Changing a minibinder against a UVR domain-containing protein

The target is a UVR domain-containing protein from a Spirochaetota bacterium, possibly a single domain of it.

Target sequence: MLQYRPYIRRMNAISKAMVLLGKEDTSRAMKELEKGMADIEALPPVSTAIFEFEKIRSIQHISQVISQMKSAESGSQVMKGFKERLSEELSRAIESEDYERAAGIRDRLRKLS

Starting binder: MKKDKKELKFYLILYALKQLEIEEKMLKKYKKVLKSSDSPEYKDVYNPKIEEIIDELEGNIKNFKEFLKKNA

This is the structural model for those sequences.
């Protein structure tokens, strides 16, 4: 299961960046994302199509987040992306009849509001 | 400005909760792989790489939890 390492490394970069964004340290958050892209690019290759797909996807995703952060002194673009993803995930859970997962997401949201 | 800041924080909290669930499920899967891989070849090369991935997943989970603790 080494083929998913690009994804896991992407989440490492994003989770570090989110901690820093929560501290309002956008500059260091951006540096962590840039480091994450470099680390993904340098990963030892795994000879599966999934590895290459996740590598390309992960670099693209981080690059988009960086671009949005650079343009987002007004802030709205990053928030729109999270809104759309969250709404899509809730919709997917409902469409797949995974009502336990959907209810869990809703319950966590309500407790945090 | 107050309203915009509250909306951003809310959506980041939702994102972190979703990713935390996914990362914890992946962690369980990787730990199961480590338990079931007992060939000598796997123990010398493959298992150390799986252990590195487990450590990284645990770090990701810690980071998402830290964000939630400070911002929820």
């Amino acid at each position: 299961m080494l083929q998913y390492r690009p994804y896991i490394r992407r989440m490492n970069a994003i989770s570090k960046a989110m901690v820093l964004l929560g501290k309002e340290d956008t500059s260091r958050a951006m540096k962590e994302l840039e480091k994450g892209m470099a680390d993904i690019e340098a990963l030892p290759p795994v000879s599966t199509a999934i590895f290459e797909f996740e590598k390309i996807r992960s670099i693209q995703h981080i690059s988009q987040v960086i671009s949005q952060m650079k343009s987002a002194e007004s802030g709205s673009q990053v928030m729109k992306g999270f809104k759309e993803r969250l709404s899509e995930e809730l919709s997917r859970a409902i469409e797949s009849e995974d009502y336990e997962r959907a209810a869990g997401i809703r319950d966590r949201l309500r407790k945090l509001s | 400005m107050k309203k915009d800041k509250k909306e951003l924080k809310f959506y980041l909290i939702l994102y972190a909760l979703k990713q935390l669930e996914i990362e914890e499920k992946m962690l369980k899967k990787y730990k199961k792989v480590l338990k079931s891989s007992d060939s000598p070849e796997y123990k010398d090369v493959y298992n150390p790489k799986i252990e590195e991935i487990i450590d990284e997943l645990e770090g990701n989970i810690k980071n998402f939890k830290e964000f939630l603790k400070k911002n929820a």

Every structure and binding effect described here is predicted by computation, not measured.

Problem. The first mutant combines Ala16Gly in binder helix 1 with Asn60Val in helix 2. Ala16 grazes target Met18, while Asn60 touches target Met11 and hydrogen-bonds to target Asn12 and the backbone of Ile8 and Asn12. How does it compare with the start?

Solution. It outperforms the start in silico and becomes the running best. Gly16 still grazes Met18, and Val60 rests against Met11 and Asn12 without hydrogen bonds. These contacts do not explain the gain, and neither change can be credited alone.

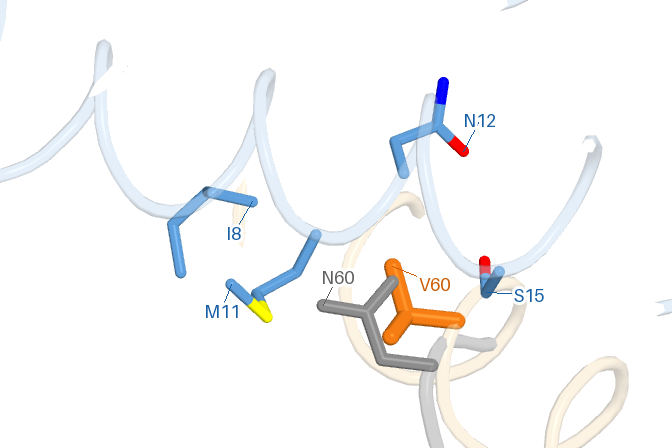
Asn60Val beside target Ile8, Met11, Asn12 and Ser15, with the old side chain gray, the new one orange and target residues blue. Here and below, any dashes link polar atoms that lie close in one sampled model; the discussion ignores those that don't recur across predictions.

Problem. Tyr15, in helix 1, lies against target Ile14, Met18 and His61. What does Tyr15Phe do?

Solution. The change is expected to help and is carried forward. Phe15 keeps those partners and adds target Met11, while binder Asp4 and Leu8 gain contacts around target Gln68, Met69 and Ala72. This largely nonpolar patch probably suits a ring without a hydroxyl.

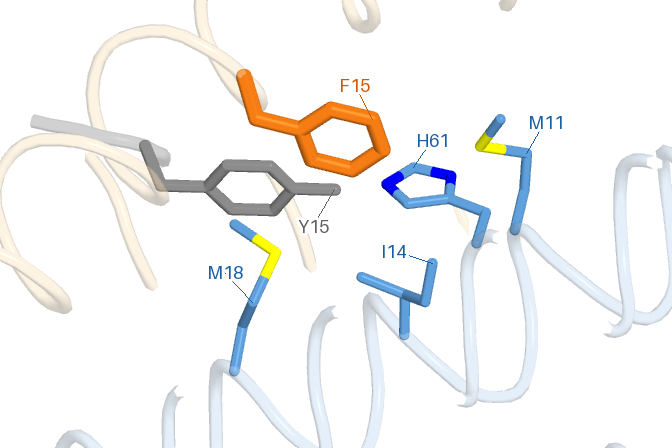
Tyr15Phe with target Met11, Ile14, Met18 and His61.

Problem. Lys5 and Gly16 brush target Ala72 and Met18 respectively, and Met26 touches target Tyr7. In helix 2, Glu56 contacts target Ile8 and Asn12 and forms a salt bridge with Arg9. How do Lys5Ile, Gly16Met, Met26Tyr and Glu56Thr fare together?

Solution. The mutant scores far below the running best and is dropped. It cannot be placed reliably on the target, so its contacts are unknown. Larger side chains at 16 and 26 might crowd the interface.

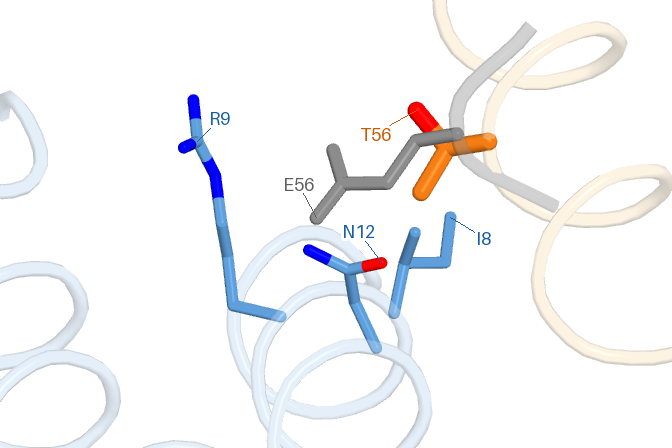
Glu56Thr with target Ile8, Arg9 and Asn12.

Problem. Val60 sits against target Met11 and Asn12. What happens when Val60Asn restores the original residue?

Solution. The two score about level, so Val60 stays. Asn60 recovers its hydrogen bonds to Ile8 and Asn12, which may just repay the cost of shielding a polar group from water. The tie suggests that the earlier gain owes more to Gly16 than to Val60.

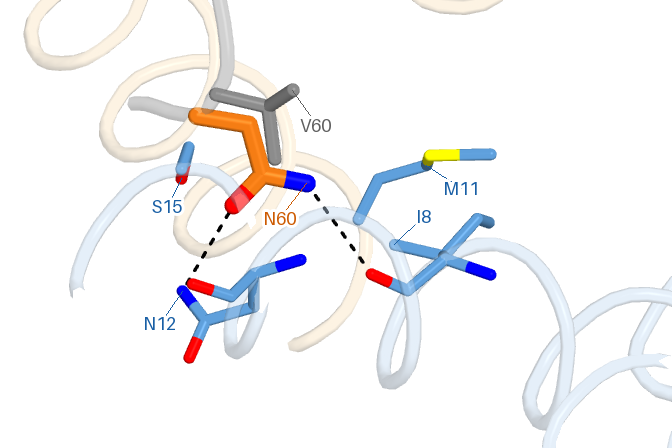
Val60Asn with target Ile8, Met11, Asn12 and Ser15.

Problem. Lys49, in helix 2, leans on target Leu2. Does Lys49Ile make a difference?

Solution. Hardly any is predicted, and Lys49 is kept. Ile49 only skims target Leu2 and Arg5, and binder Tyr46 loses its hydrogen bond to the backbone of target Met1. These contacts appear to count for little.

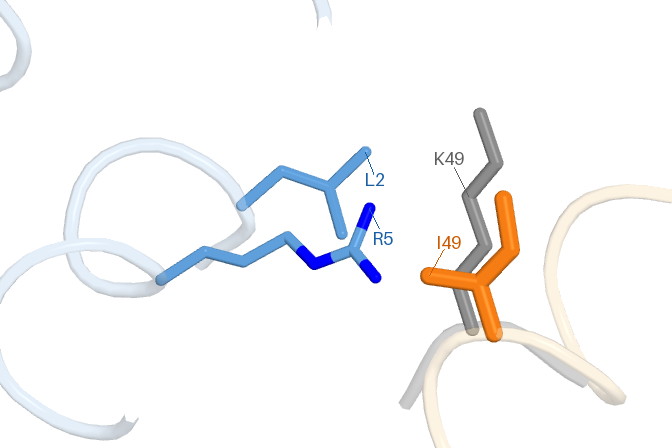
Lys49Ile with target Leu2 and Arg5.

Problem. Glu7 has no lasting target partner, and Phe15 meets target Met11, Ile14, Met18 and His61. Tyr30 and Tyr46, on opposite helices, hydrogen-bond to the backbone of target Met1 and touch Met1 and Leu2 respectively. What follows from Glu7Leu, Phe15Trp, Tyr30Ile and Tyr46Ile?

Solution. The set is expected to hurt badly and is discarded. Leu7 reaches target Leu112, Trp15 keeps the same partners and Ile30 still touches Met1, but Ile46 loses contact. Both tyrosine hydrogen bonds vanish, as does one from binder Tyr11 to His61. Those losses or tryptophan's bulk could be responsible.

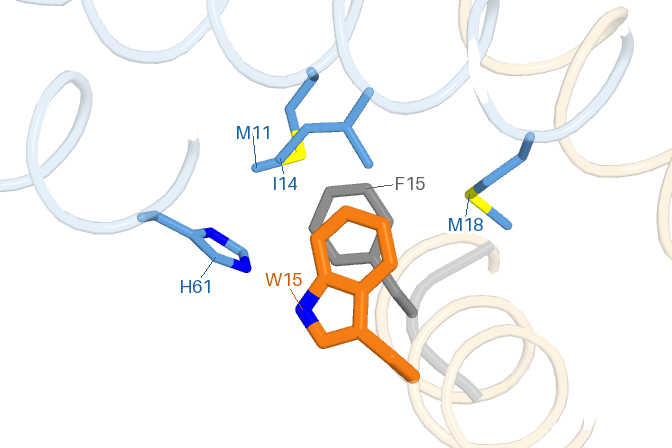
Phe15Trp with target Met11, Ile14, Met18 and His61.

Problem. Binder Met1 grazes target Ala72 and Gly75. Along helix 2, Glu52 pairs with target Arg5, Leu57 touches target Ile8, and Asn63 hydrogen-bonds to target Ser15 and touches Val19. Where do Met1Asp, Glu52Met, Leu57Tyr and Asn63Ala leave the design?

Solution. It underperforms severely in silico, with no dependable binding arrangement, and is set aside. Methionine and alanine cannot supply the salt bridge and hydrogen bond, and Tyr57 may be too large, but the causes cannot be separated.

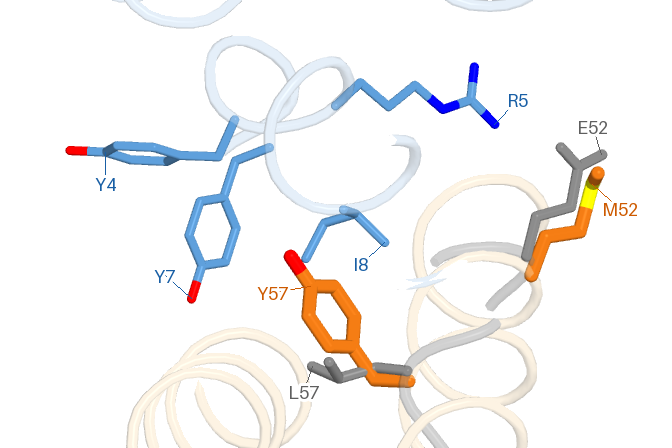
Leu57Tyr and Glu52Met, overlaid on the earlier pose, with target Tyr4, Arg5, Tyr7 and Ile8.

Problem. Lys70, at the end of helix 2, lightly touches target Gly22 and Lys23. What is the effect of Lys70Ile?

Solution. The prediction is essentially unchanged, and the lysine remains. Ile70 makes no persistent contact, so this edge position probably contributes little.

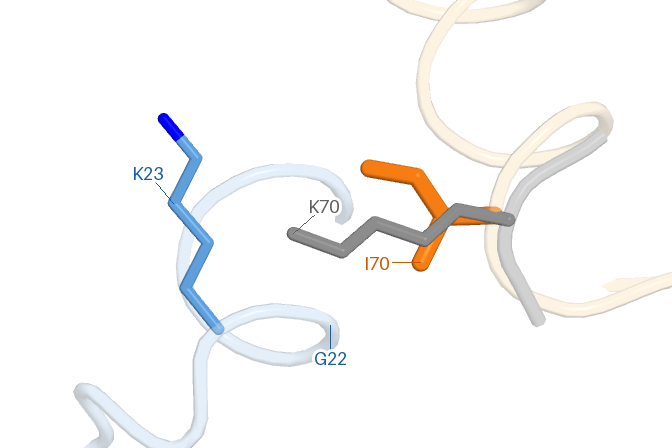
Lys70Ile with target Gly22 and Lys23.

Problem. In helix 1, Phe10 has no regular target contact and Leu12 lies against target Met18. Tyr46 engages target Met1 and Leu2, and Glu56 engages target Ile8, Arg9 and Asn12. How does a mutant with Phe10Tyr, Leu12Asn, Tyr46Asn and Glu56Lys do?

Solution. It scores far below the running best and is not kept. No trustworthy complex emerges. Plausibly, Lys56 is repelled by Arg9, and polar Asn12 on the binder is a poor partner for Met18.

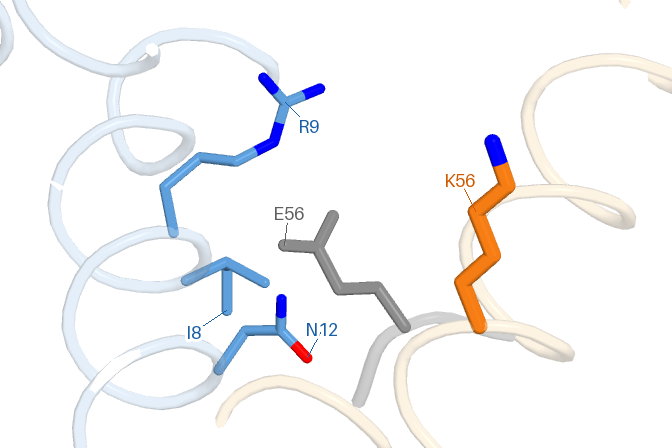
Glu56Lys, overlaid on the earlier pose, with target Ile8, Arg9 and Asn12.

Problem. Glu7 is free of the target, Tyr11 hydrogen-bonds to target His61, Glu56 spans target Ile8, Arg9 and Asn12, and Phe64 in helix 2 covers target Ser15 and Met18. What comes of Glu7Gln, Tyr11Phe, Glu56Asp and Phe64Ile?

Solution. These changes are expected to hurt greatly, so the running best stands. Gln7 stays free, Phe11 loses His61, the shorter Asp56 retains only Ile8, and Ile64 scarcely reaches Ser15 and Met18. Though chemically conservative, the replacements thin the interface at several places, which may add up.

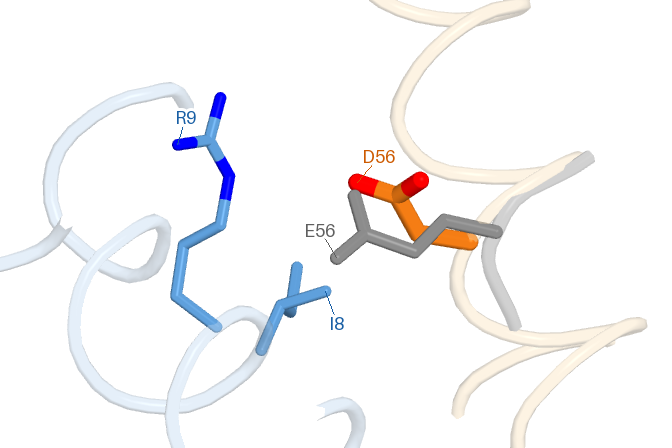
Glu56Asp with target Ile8 and Arg9, the old binder overlaid on the new pose.

Problem. Leu14, in helix 1, makes no sustained contact with the target. What does Leu14Tyr bring?

Solution. The mutant ties with the running best in silico and is not adopted. Tyr14 finds no lasting partner either, which likely explains the tie.

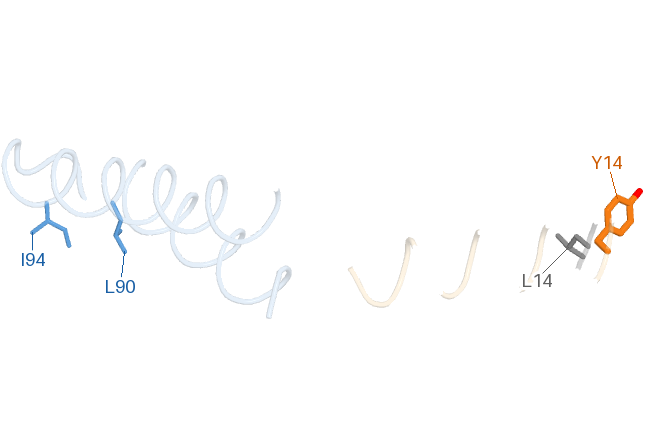
Leu14Tyr with target Leu90 and Ile94.

Problem. At the binder's N-terminus, Met1 brushes target Ala72 and Gly75, Lys5 brushes Ala72, and Phe10 has no regular partner. Val60 touches target Met11 and Asn12. How do Met1Asn, Lys5Met, Phe10Met and Val60Asn perform together?

Solution. The mutant scores above the running best and replaces it. Asn1 forms a backbone-to-backbone hydrogen bond with Ala72, Met5 settles against target Leu21 and Ala72, Met10 stays unengaged, and Asn60 regains its hydrogen bonds. Binder Leu8 and Lys9 also reach Leu21, and Lys9 forms a salt bridge with target Glu24. Since Val60Asn alone is neutral, closer packing around Leu21 is a plausible reason, though no single change is isolated.

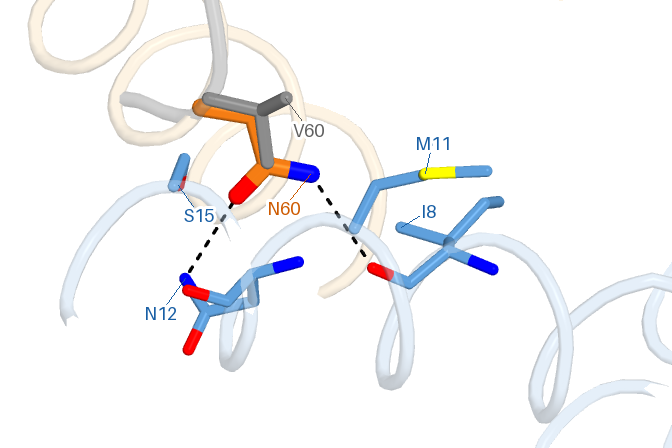
Val60Asn with target Ile8, Met11, Asn12 and Ser15.

Problem. Glu56 now forms salt bridges with target Arg5 and Arg9 and touches Ile8 and Asn12. What does Glu56Ile do?

Solution. It is expected neither to help nor to hurt, and Glu56 is retained. Ile56 keeps Ile8 and Asn12, while binder Glu52 takes up a salt bridge with Arg9. The neighboring acid may compensate, so charge at 56 seems dispensable here.

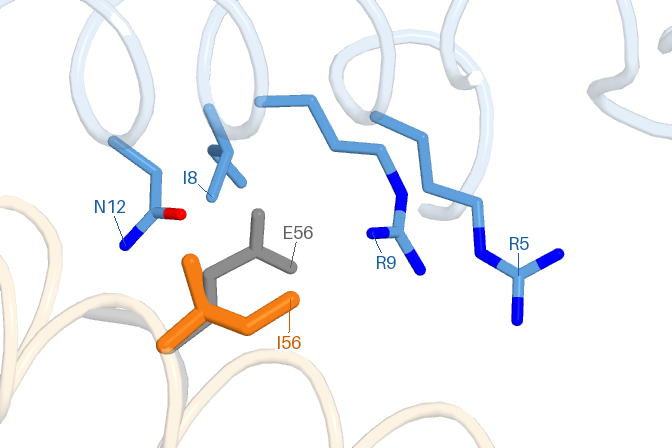
Glu56Ile with target Arg5, Ile8, Arg9 and Asn12.

Problem. In helix 1, Asp4 touches target Ala72, and Leu8 sits among target Leu21, Gln68 and Met69. In helix 2, Glu52 pairs with target Arg5 and Ile53 lies against it. What is the result of Asp4Lys, Leu8Phe, Glu52Ala and Ile53Tyr?

Solution. The mutant underperforms by a wide margin in silico and is abandoned. Lys4 adds a hydrogen bond to target Ser71, Phe8 adds Val65 and Ala72, and Tyr53 adds Leu2 and Ile8. However, Ala52 loses the salt bridge, and binder Met5 and Lys9 leave Leu21. The larger rings may gain contacts at their neighbors' expense.

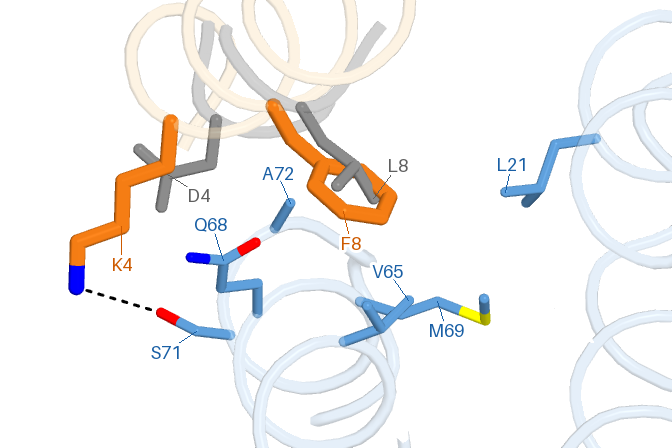
Leu8Phe and Asp4Lys with target Leu21, Val65, Gln68, Met69, Ser71 and Ala72.

Problem. Lys9 engages target Leu21 and Glu24, Glu52 and Ile53 meet target Arg5, and Leu57 touches target Ile8. How do Lys9Pro, Glu52Arg, Ile53Glu and Leu57Phe fare?

Solution. They are expected to hurt heavily and are not carried forward. The binder's placement becomes uncertain. Proline may disrupt helix 1, and Arg52 would put a positive charge beside Arg5, though neither explanation is tested alone.

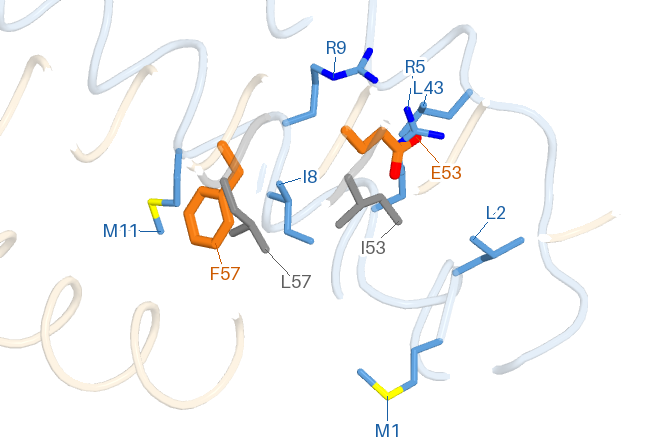
Ile53Glu and Leu57Phe, overlaid on the earlier pose, with target residues including Leu2, Arg5, Ile8 and Arg9.

Problem. Leu8 contacts target Leu21, Gln68 and Met69, and Glu52 pairs with target Arg5. Asn60 hydrogen-bonds to target Ile8 and Asn12, and Phe67, late in helix 2, touches target Met18. What about Leu8Tyr, Glu52Gln, Asn60Trp and Phe67Val?

Solution. This mutant scores far below the running best, lacks a credible docked position and is dropped. Position 60 accepts compact asparagine or valine, so tryptophan may not fit, but the other changes could matter as much.

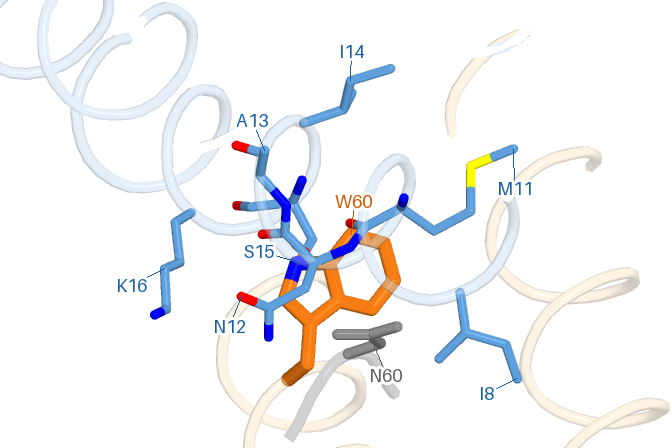
Asn60Trp, overlaid on the earlier pose, with target residues including Ile8, Met11, Asn12 and Ser15.

Problem. Asn1 bonds to the backbone of target Ala72, Tyr30 holds target Met1 and Ile8, Lys49 touches target Leu2, and Asn63 hydrogen-bonds to target Ser15 and touches Val19. What do Asn1Trp, Tyr30Trp, Lys49Val and Asn63Tyr do?

Solution. Together they underperform sharply in silico, so none is kept. The binder shifts, with Trp1 moving to target Leu21, Gly22 and Glu24 and displacing, it seems, binder Leu8 and Lys9 from Leu21. The salt bridge from Lys9 is lost too. Val49 touches Met1 and Leu2, while Trp30 and Tyr63 keep contact without the old hydrogen bonds. Added bulk may be the cause.

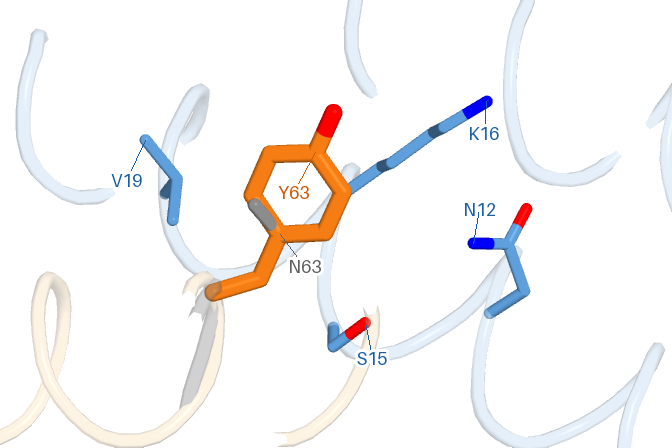
Asn63Tyr with target Asn12, Ser15, Lys16 and Val19.

Problem. In helix 2, Asn47 has no lasting target partner, and Lys70 now hydrogen-bonds to the backbone of target Gly22. How does Asn47Ile with Lys70Ile compare?

Solution. It scores about even with the running best, which stays. Neither isoleucine holds a target contact, suggesting that the lysine's hydrogen bond is worth little.

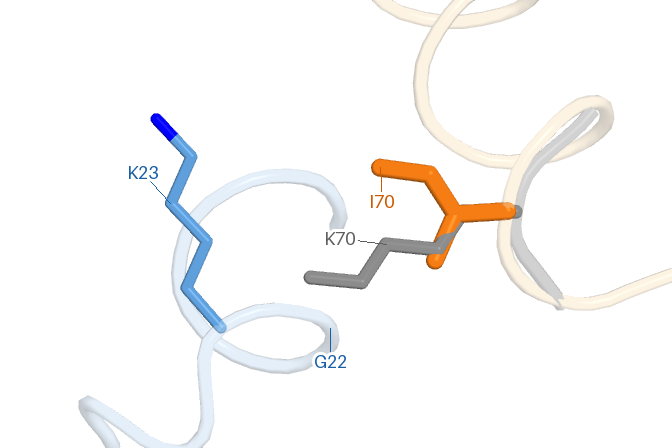
Lys70Ile with target Gly22 and Lys23.

The best design overall carries Met1Asn, Lys5Met, Phe10Met, Tyr15Phe and Ala16Gly, with position 60 back at asparagine. It scores far above the start, and its interface is predicted with confidence.

Final binder: NKKDMKELKMYLILFGLKQLEIEEKMLKKYKKVLKSSDSPEYKDVYNPKIEEIIDELEGNIKNFKEFLKKNA

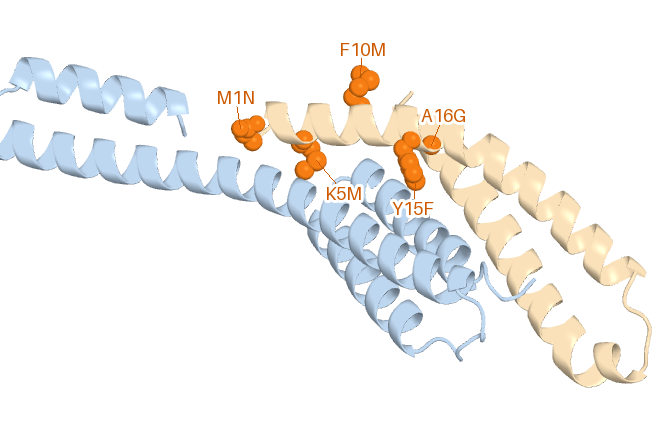
The final complex, with the target pale blue, the binder pale orange and side chains that differ from the start as orange spheres.

Against this target, the predictions favor a nonpolar center. Binder Phe15 covers target Met11, Ile14, Met18 and His61, and its advantage over tyrosine is the only gain traced to a lone change. Binder Leu12, Phe64 and Phe67 also surround Met18, and small glycine at 16 appears suitable. Flexible or aliphatic side chains such as Met5 and Leu8 suit the patch around target Leu21 and Ala72.

The favored design also keeps polar links from binder Lys9 to target Glu24, Tyr11 to His61, Tyr30 to the Met1 backbone, Glu52 to Arg5 and Asn63 to Ser15, though none is tested alone. Position 56 accepts glutamate or isoleucine, 60 accepts asparagine or valine, and extra hydrophobicity at 14, 47, 49 or 70 brings no predicted benefit.

The predictions disfavor mutants that put larger rings into occupied sites, positive charge near target Arg5 and Arg9, or proline in helix 1, or that remove several contacts at once. Each of these warnings rests on combined changes, so it applies to the pattern more firmly than to any one residue.